The target is a Bet v I/Major latex protein domain-containing protein from Apioideae.

Target sequence: MFGTLSGELEVNAPASALWEVYGSLQLAAIVEKGFTDVLEKIEVVEGDGSVGTVLDIVYRPGVAPFPSYKEKFITIDNEKRIKETLAVEGGYLEMGFDRFFVRLEIIEKDEKSSITRATIEYELKEESAANVSMVSIDALMGIMSIANAHILAKTN

Starting nanobody, numbered sequentially along the chain: QVQLVESGGGLVQAGGSLRLSCAASGRTSSIVAMGWFRQAPGKERDIVAAIFWGGDITYYADSVKGRFTISRDNAKNTVYLQMNSLKPEDTAVYYCNAARGPFMYYEGYSSWGQGTQVTVSS

The predicted pose of the binder on its target:
């Protein structure tokens, strides 16, 4: 089965300020510190934040249905302000997902305001269809909320 | 909009058994995981057991493996914790958590019950 979910936040920050964080490893650092109830750590296991970077996202025991997963940065488009990642090991792949893909977009509204958008695209094996319940935009909405608040605090 | 009611706590002798229940009501269709946490006096709230709807994947803390069993009844929106071979160190307030996303204990996306006291006498 295939599916797509999206969520957006409006934020009174310039698109360039948001992209400095979203398009780099700064986002991972903010997320690691902002979600300590859920995350044990986020490690860079390969790369420097450019395309090909692999992160290992490690959960606290018992909080998630898997202990960790790895995601790889497959697109960082500085002109369009798009970052795309793909699950490449563990976690979602062990739950029967053939593909688990995330797109983060910074959309300029005007000189001082923007929209941050997260999209999940997935392919799930039919025999694992019950695991569709593990696909939720809520975690990405939380990530964007924390990152946007951090960025606003720096620009004021 | 999810309400959780725990029941089944009480006083029991060491070696005894209790069964905790957590009944969910309200917007229960969004629940994808439920679990039990406990807090002893002067300690932080710790996870005991969890069950995730996808594949009925279960987790148990090392201190309770082999003694406690988590299960669910989908028709009743209820999760149970069967606690066998109870020890005085199991004495705590037990809290139910229900998650609306893939993560337990996540602020804003999970709900807590009010807790039920379990006391194990030696």
């Amino acid at each position: 089965m295939f599916g797509t979910l999206s969520g957006e936040l409006e934020v009174n920050a310039p698109a360039s300020a948001l992209w400095e964080v979203y398009g780099s490893l700064q986002l991972a650092a903010i997320v690691e510190k902002g979600f300590t109830d859920v995350l044990e750590k986020i490690e860079v296991v390969e790369g420097d934040g450019s395309v090909g970077t692999v992160l290992d996202i490690v959960y606290r025991p018992g909080v998630a249905p898997f202990p960790s997963y790895k995601e790889k940065f497959i697109t960082i488009d500085n002109e369009k302000r798009i970052k795309e990642t793909l699950a490449v090991e563990g976690g979602y792949l062990e739950m029967g997902f053939d593909r688990f893909f995330v797109r983060l977009e910074i959309i300029e509204k005007d000189e001082k305001s923007s929209i941050t958008r997260a999209t999940i695209e997935y392919e799930l094996k039919e025999e694992s269809a019950a695991n569709v319940s593990m696909v939720s935009i809520d975690a990405l909405m939380g990530i964007m909320s924390i990152a946007n608040a951090h960025i606003l605090a720096k620009t004021n | 909009q999810v309400q959780l009611v725990e029941s089944g706590g009480g006083l029991v002798q060491a070696g005894g058994s209790l069964r905790l229940s957590c009944a969910a009501s309200g917007r229960t269709s969004s629940i994808v995981a439920m679990g039990w946490f406990r807090q002893a006096p002067g300690k932080e709230r710790d996870i005991v057991a969890a069950i995730f709807w996808g594949g009925d994947i279960t987790y148990y803390a090392d201190s309770v493996k082999g003694r406690f069993t988590i299960s669910r009844d989908n028709a009743k929106n209820t999760v149970y914790l069967q606690m066998n071979s109870l020890k005085p160190e199991d004495t705590a307030v037990y809290y139910c958590n229900a998650a609306r996303g893939p993560f337990m204990y996540y602020e804003g996306y999970s709900s807590w019950g009010q807790g039920t006291q379990v006391t194990v006498s030696s």

All structures and binding effects described here, however plausible, are computed predictions rather than measurements.

## Variant 1: F52→L and Y109→E

Judged against the starting design, F52→L with Y109→E confers greatly diminished predicted binding. In the original binder, F52 in CDR2 rests on target loop residues V63, A64 and P65, while Y109 in CDR3 lies against target D138. The variant yields no reliable binding pose. Leucine offers the loop less surface, and glutamate may be repelled by D138, but this pair cannot separate the two effects. The starting design remains the current lead.

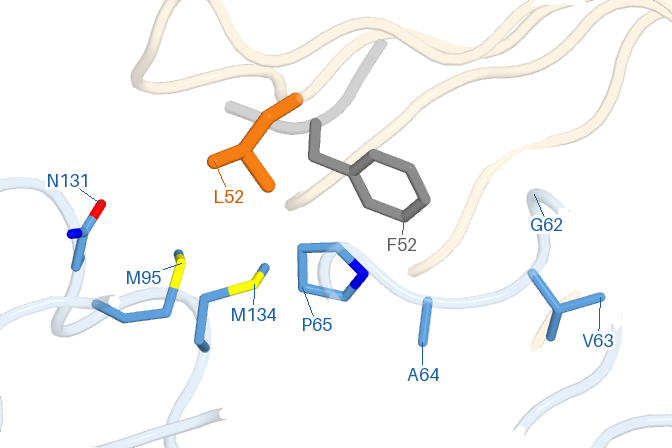
F52→L is overlaid on the earlier design's pose near target G62–P65, with the old side chain gray, the new one orange and target residues blue. Only one of the repeated predictions is pictured each time, with dashes for its possible hydrogen bonds; the text goes by what most predictions agree on, which may be fewer bonds.

## Variant 2: G101→L and F103→E

Predicted affinity falls far below the current lead's with the CDR3 mutations G101→L and F103→E. Binder G101 only grazes target S136, whereas F103 sits among target V38, Y59, V63, A64 and A139. The variant cannot be placed with confidence. Burying a charge in this largely nonpolar patch is probably costly, and leucine may also crowd the space around G101. Neither mutation is kept.

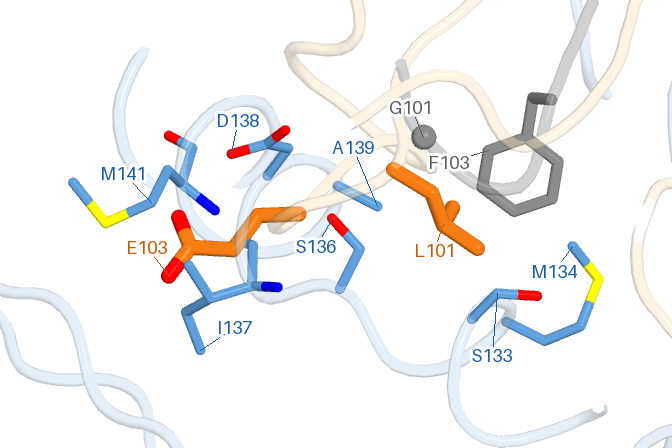
G101→L and F103→E are overlaid on the earlier design's pose beside target S133, M134 and S136–A139.

## Variant 3: Y59→S

Versus the current lead, Y59→S is predicted to bind worse. The binder's Y59, in CDR2, covers target P61 and G62, and no dependable pose emerges with serine. Proline and glycine present a surface well suited to a flat ring, which serine is probably too short to replace. Tyrosine stays.

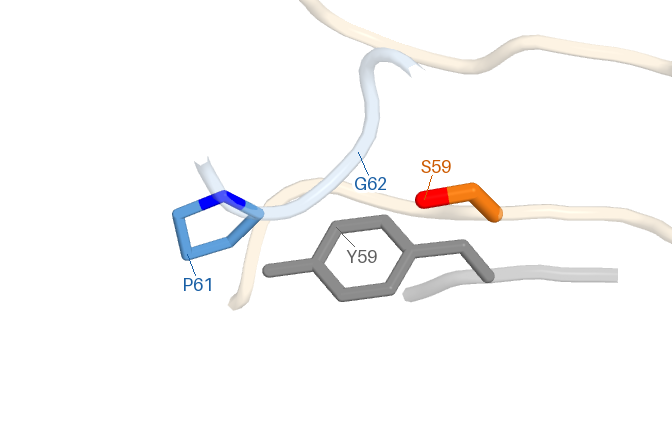
Y59→S is shown with target P61 and G62.

## Variant 4: F52→L

On its own, F52→L confers much weaker predicted binding than the current lead has. The phenyl ring's packing against target V63, A64 and P65 gives way to an uncertain pose. This mutation is therefore sufficient for a large loss without Y109→E. Hydrophobicity alone seems inadequate here, and the loop appears to favor an aromatic face. The mutation is dropped.

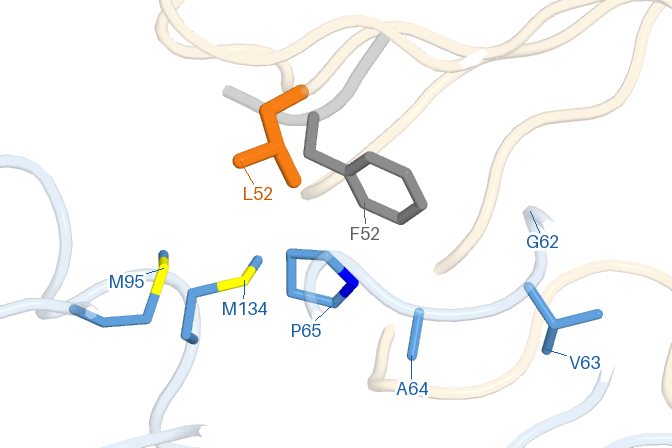
F52→L is overlaid on the earlier design's pose with target G62–P65, M95 and M134.

## Variant 5: F52→Y and P102→M

With F52→Y and P102→M, modelled affinity improves over the current lead. Binder Y52 keeps a ring against target A64 and P65 and adds hydrogen bonds to the backbone of G62, V63 and A64. In CDR3, P102 makes only glancing contacts, but M102 packs against target Y59, P65, F66, Y92 and M134. The tyrosine hydroxyl suits exposed backbone, and flexible methionine suits an aromatic-rich hollow. Either or both may account for the gain, and both are carried forward.

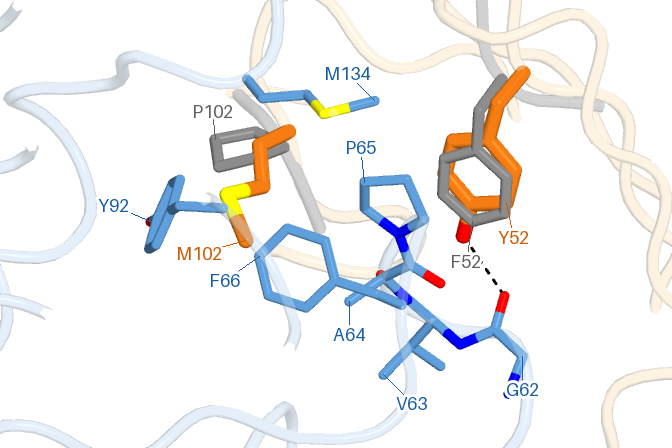
F52→Y and P102→M are shown with target G62–F66, Y92 and M134.

## Variant 6: I57→W and M102→G

Versus the current lead, I57→W with M102→G is expected to bind far worse. Binder I57, in CDR2, contacts target M95, and M102 occupies the hollow lined by target F66 and Y92. No reliable pose remains after the change. Glycine would empty that hollow and loosen CDR3, while tryptophan may be too bulky beside M95. Their individual costs are unknown, and both are discarded.

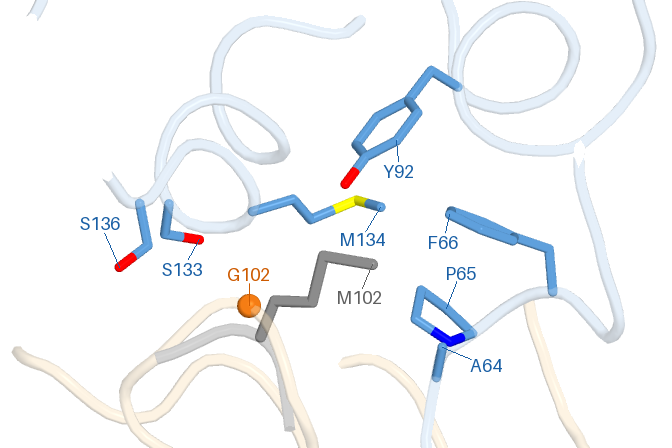
M102→G is shown near target P65, F66, Y92 and M134.

## Variant 7: Y109→T

Judged against the current lead, Y109→T confers improved predicted binding. Binder T109 contacts target D138 just as the tyrosine does, and M102 loses its contact with target M134. These contacts do not explain the gain, although they suggest that a small, neutral, polar side chain is enough beside the aspartate. This variant becomes the current lead.

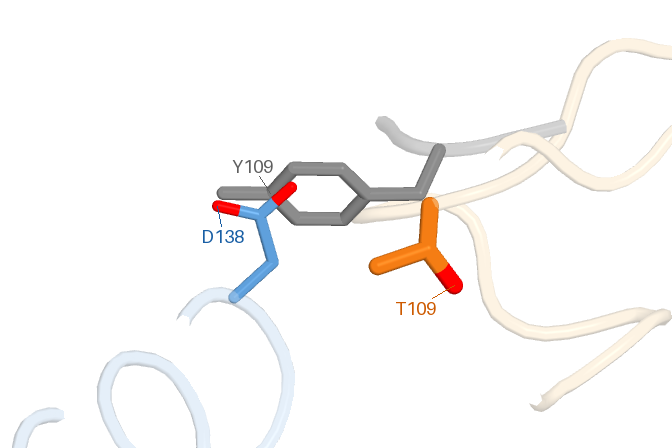
Y109→T is shown with target D138.

## Variant 8: G54→S and F103→R

Computed affinity drops sharply from the current lead with G54→S and F103→R. Binder G54, in CDR2, only brushes target M95, A130 and N131, while F103 packs against target V38, Y59, A64 and A139. The variant has no trustworthy pose. Like glutamate, arginine brings a charge into a nonpolar site and is a plausible cause, but serine's contribution is unresolved. Neither is retained.

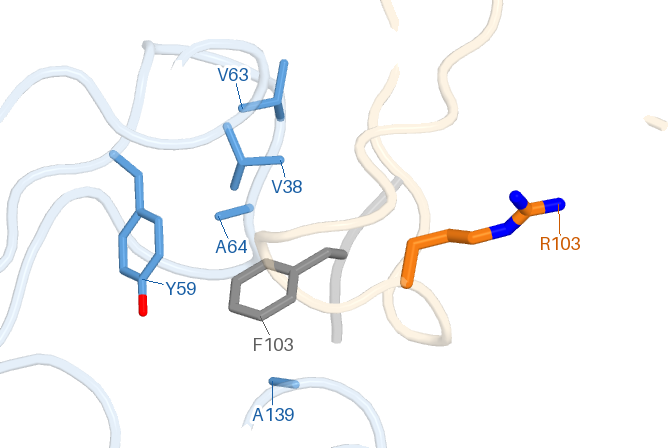
F103→R is shown with target V38, Y59, V63, A64 and A139.

## Variant 9: Y106→F

Versus the current lead, Y106→F is predicted to bind far worse. Binder Y106, in CDR3, lies against target F35 and V38, whereas phenylalanine keeps only the F35 contact. The hydroxyl may help position the ring, though no hydrogen bond from it to the target is evident. The contact change only partly explains so large a loss. Tyrosine is kept.

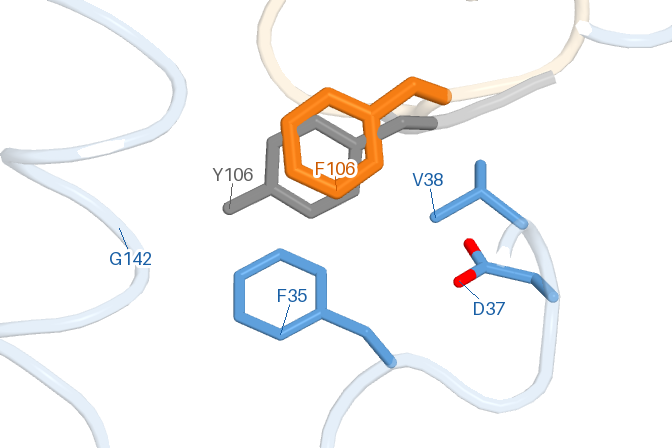
Y106→F is shown with target F35, D37, V38 and G142.

## Variant 10: F103→H and Y106→L

Together, F103→H and Y106→L confer greatly diminished modelled binding relative to the current lead. The two original binder rings share target V38, with F103 also reaching target Y59, A64 and A139, and Y106 reaching F35. The variant's pose is uncertain. Histidine is smaller and more polar than phenylalanine, and leucine lacks both ring and hydroxyl, so either could disrupt this cluster. The lead is unchanged.

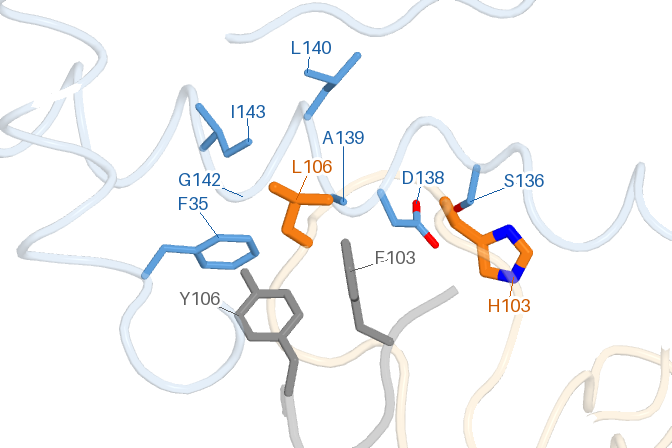
F103→H and Y106→L are overlaid on the earlier design's pose near target F35, D138, A139, G142 and I143.

## Variant 11: G54→A

Predicted affinity rises above the current lead's with G54→A. Where the binder's glycine barely reaches the target, alanine packs against target N131 and M134. The added methyl group probably fills a small gap beside these helical residues, and it may also steady CDR2. The mutation is carried forward.

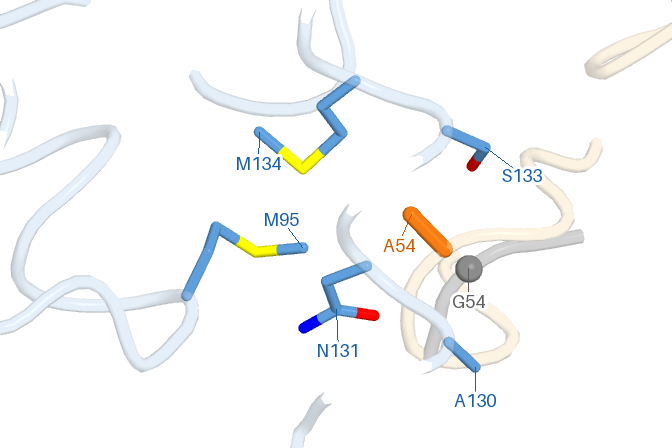
G54→A is shown with target M95, A130, N131, S133 and M134.

## Variant 12: F103→W

Versus the current lead, F103→W is expected to bind worse. Tryptophan preserves the contacts with target V38, Y59 and A139 and adds F35 and I143, but loses A64. Wider contact evidently does not ensure a better fit. The larger ring may sit less comfortably in a site that matches phenylalanine, which is retained.

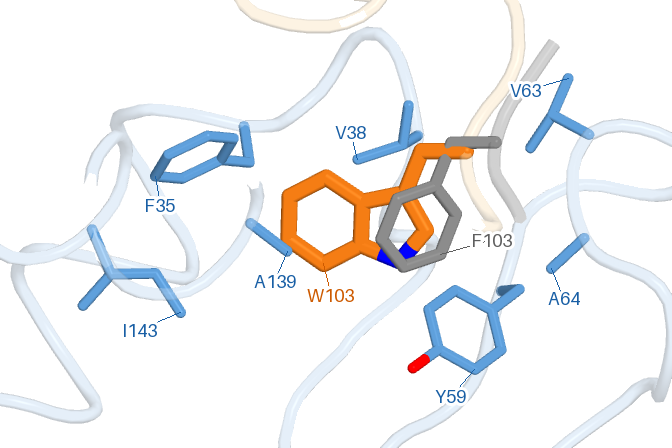
F103→W is shown with target F35, V38, Y59, A64, A139 and I143.

## Variant 13: G55→Y and Y59→S

Judged against the current lead, G55→Y with Y59→S confers much poorer predicted binding. In the binder's CDR2, G55 lightly touches target N131, and Y59 covers target P61 and G62. No convincing pose is found for the variant. Y59→S is already unfavorable alone in the starting design, and replacing glycine with a bulky ring may add strain to the CDR2 turn. Both mutations are dropped.

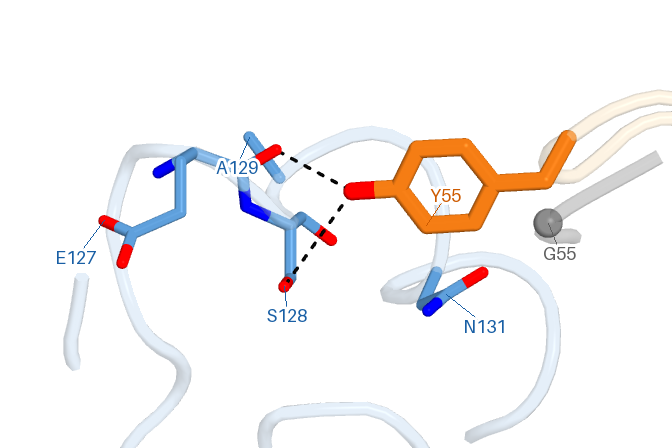
G55→Y is shown with target E127, S128, A129 and N131.

## Variant 14: I57→Y

With I57→Y, computed affinity is diminished versus the current lead. Isoleucine packs against target M95, while tyrosine contacts target P65 instead. The exchange suggests that a compact aliphatic side chain suits the methionine better than a large ring does, which is also consistent with the variant containing I57→W. Isoleucine stays.

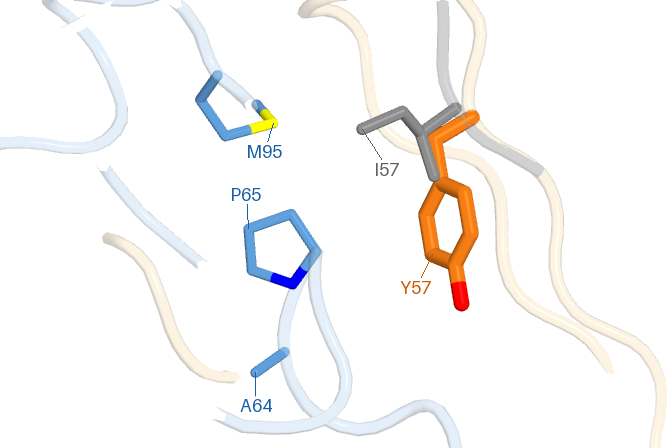
I57→Y is shown with target A64, P65 and M95.

## Variant 15: M104→L and E107→K

Versus the current lead, the CDR3 pair M104→L and E107→K is predicted to bind better. Binder L104 preserves the backbone-to-backbone hydrogen bond with target V63, although methionine's packing on that residue is lost. E107 has no persistent target contact, whereas K107 just reaches target D37. Binder Y105 also gains a contact with target R60. Replacing a negative charge with a positive one near D37 may help, but neither mutation is tested alone. Both are kept.

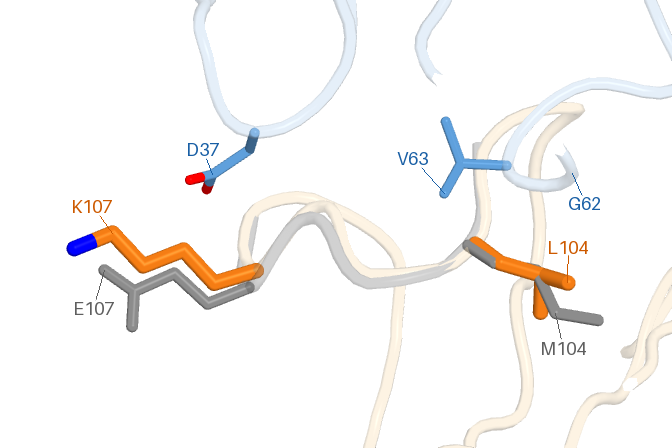
M104→L and E107→K are shown with target D37, G62 and V63.

## Final design

The best design carries F52→Y, G54→A, P102→M, M104→L, E107→K and Y109→T. It is predicted to bind far better than the starting nanobody, with a confidently modelled interface.

Final sequence: QVQLVESGGGLVQAGGSLRLSCAASGRTSSIVAMGWFRQAPGKERDIVAAIYWAGDITYYADSVKGRFTISRDNAKNTVYLQMNSLKPEDTAVYYCNAARGMFLYYKGTSSWGQGTQVTVSS

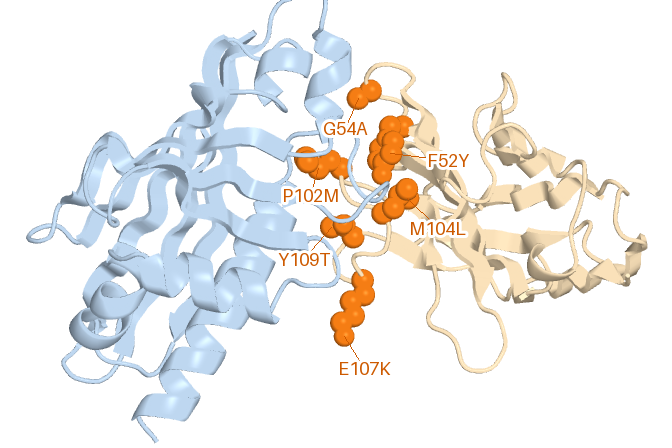
The final complex shows the target in pale blue and the binder in pale orange, with side chains that differ from the start as orange spheres.

## What the target favors

The predictions favor a binder that grips the target's R60–F66 loop with both rings and hydrogen bonds. Binder Y52 reaches the loop's backbone, Y59 covers P61 and G62, and the backbone of residue 104 pairs with V63. Beside the loop, the preferred arrangement has methionine at binder position 102 against target F66 and Y92, phenylalanine at 103 between V38 and A139, and tyrosine at 106 against F35 and V38.

Around this core, the models favor compact side chains: alanine at binder position 54 by target N131 and M134, isoleucine at 57 on M95, and threonine at 109 by D138. Lysine at 107 near target D37 may help, though it is supported only as part of a pair, as are Y52, M102 and L104.

The clearest changes to avoid in the binder are leucine at 52, serine at 59, tyrosine at 57, tryptophan at 103 and removal of the Y106 hydroxyl. Charged or polar residues at 103, glycine at 102 and bulky residues at 55 or 101 also appear unfavorable, although those predictions come only from combined mutations.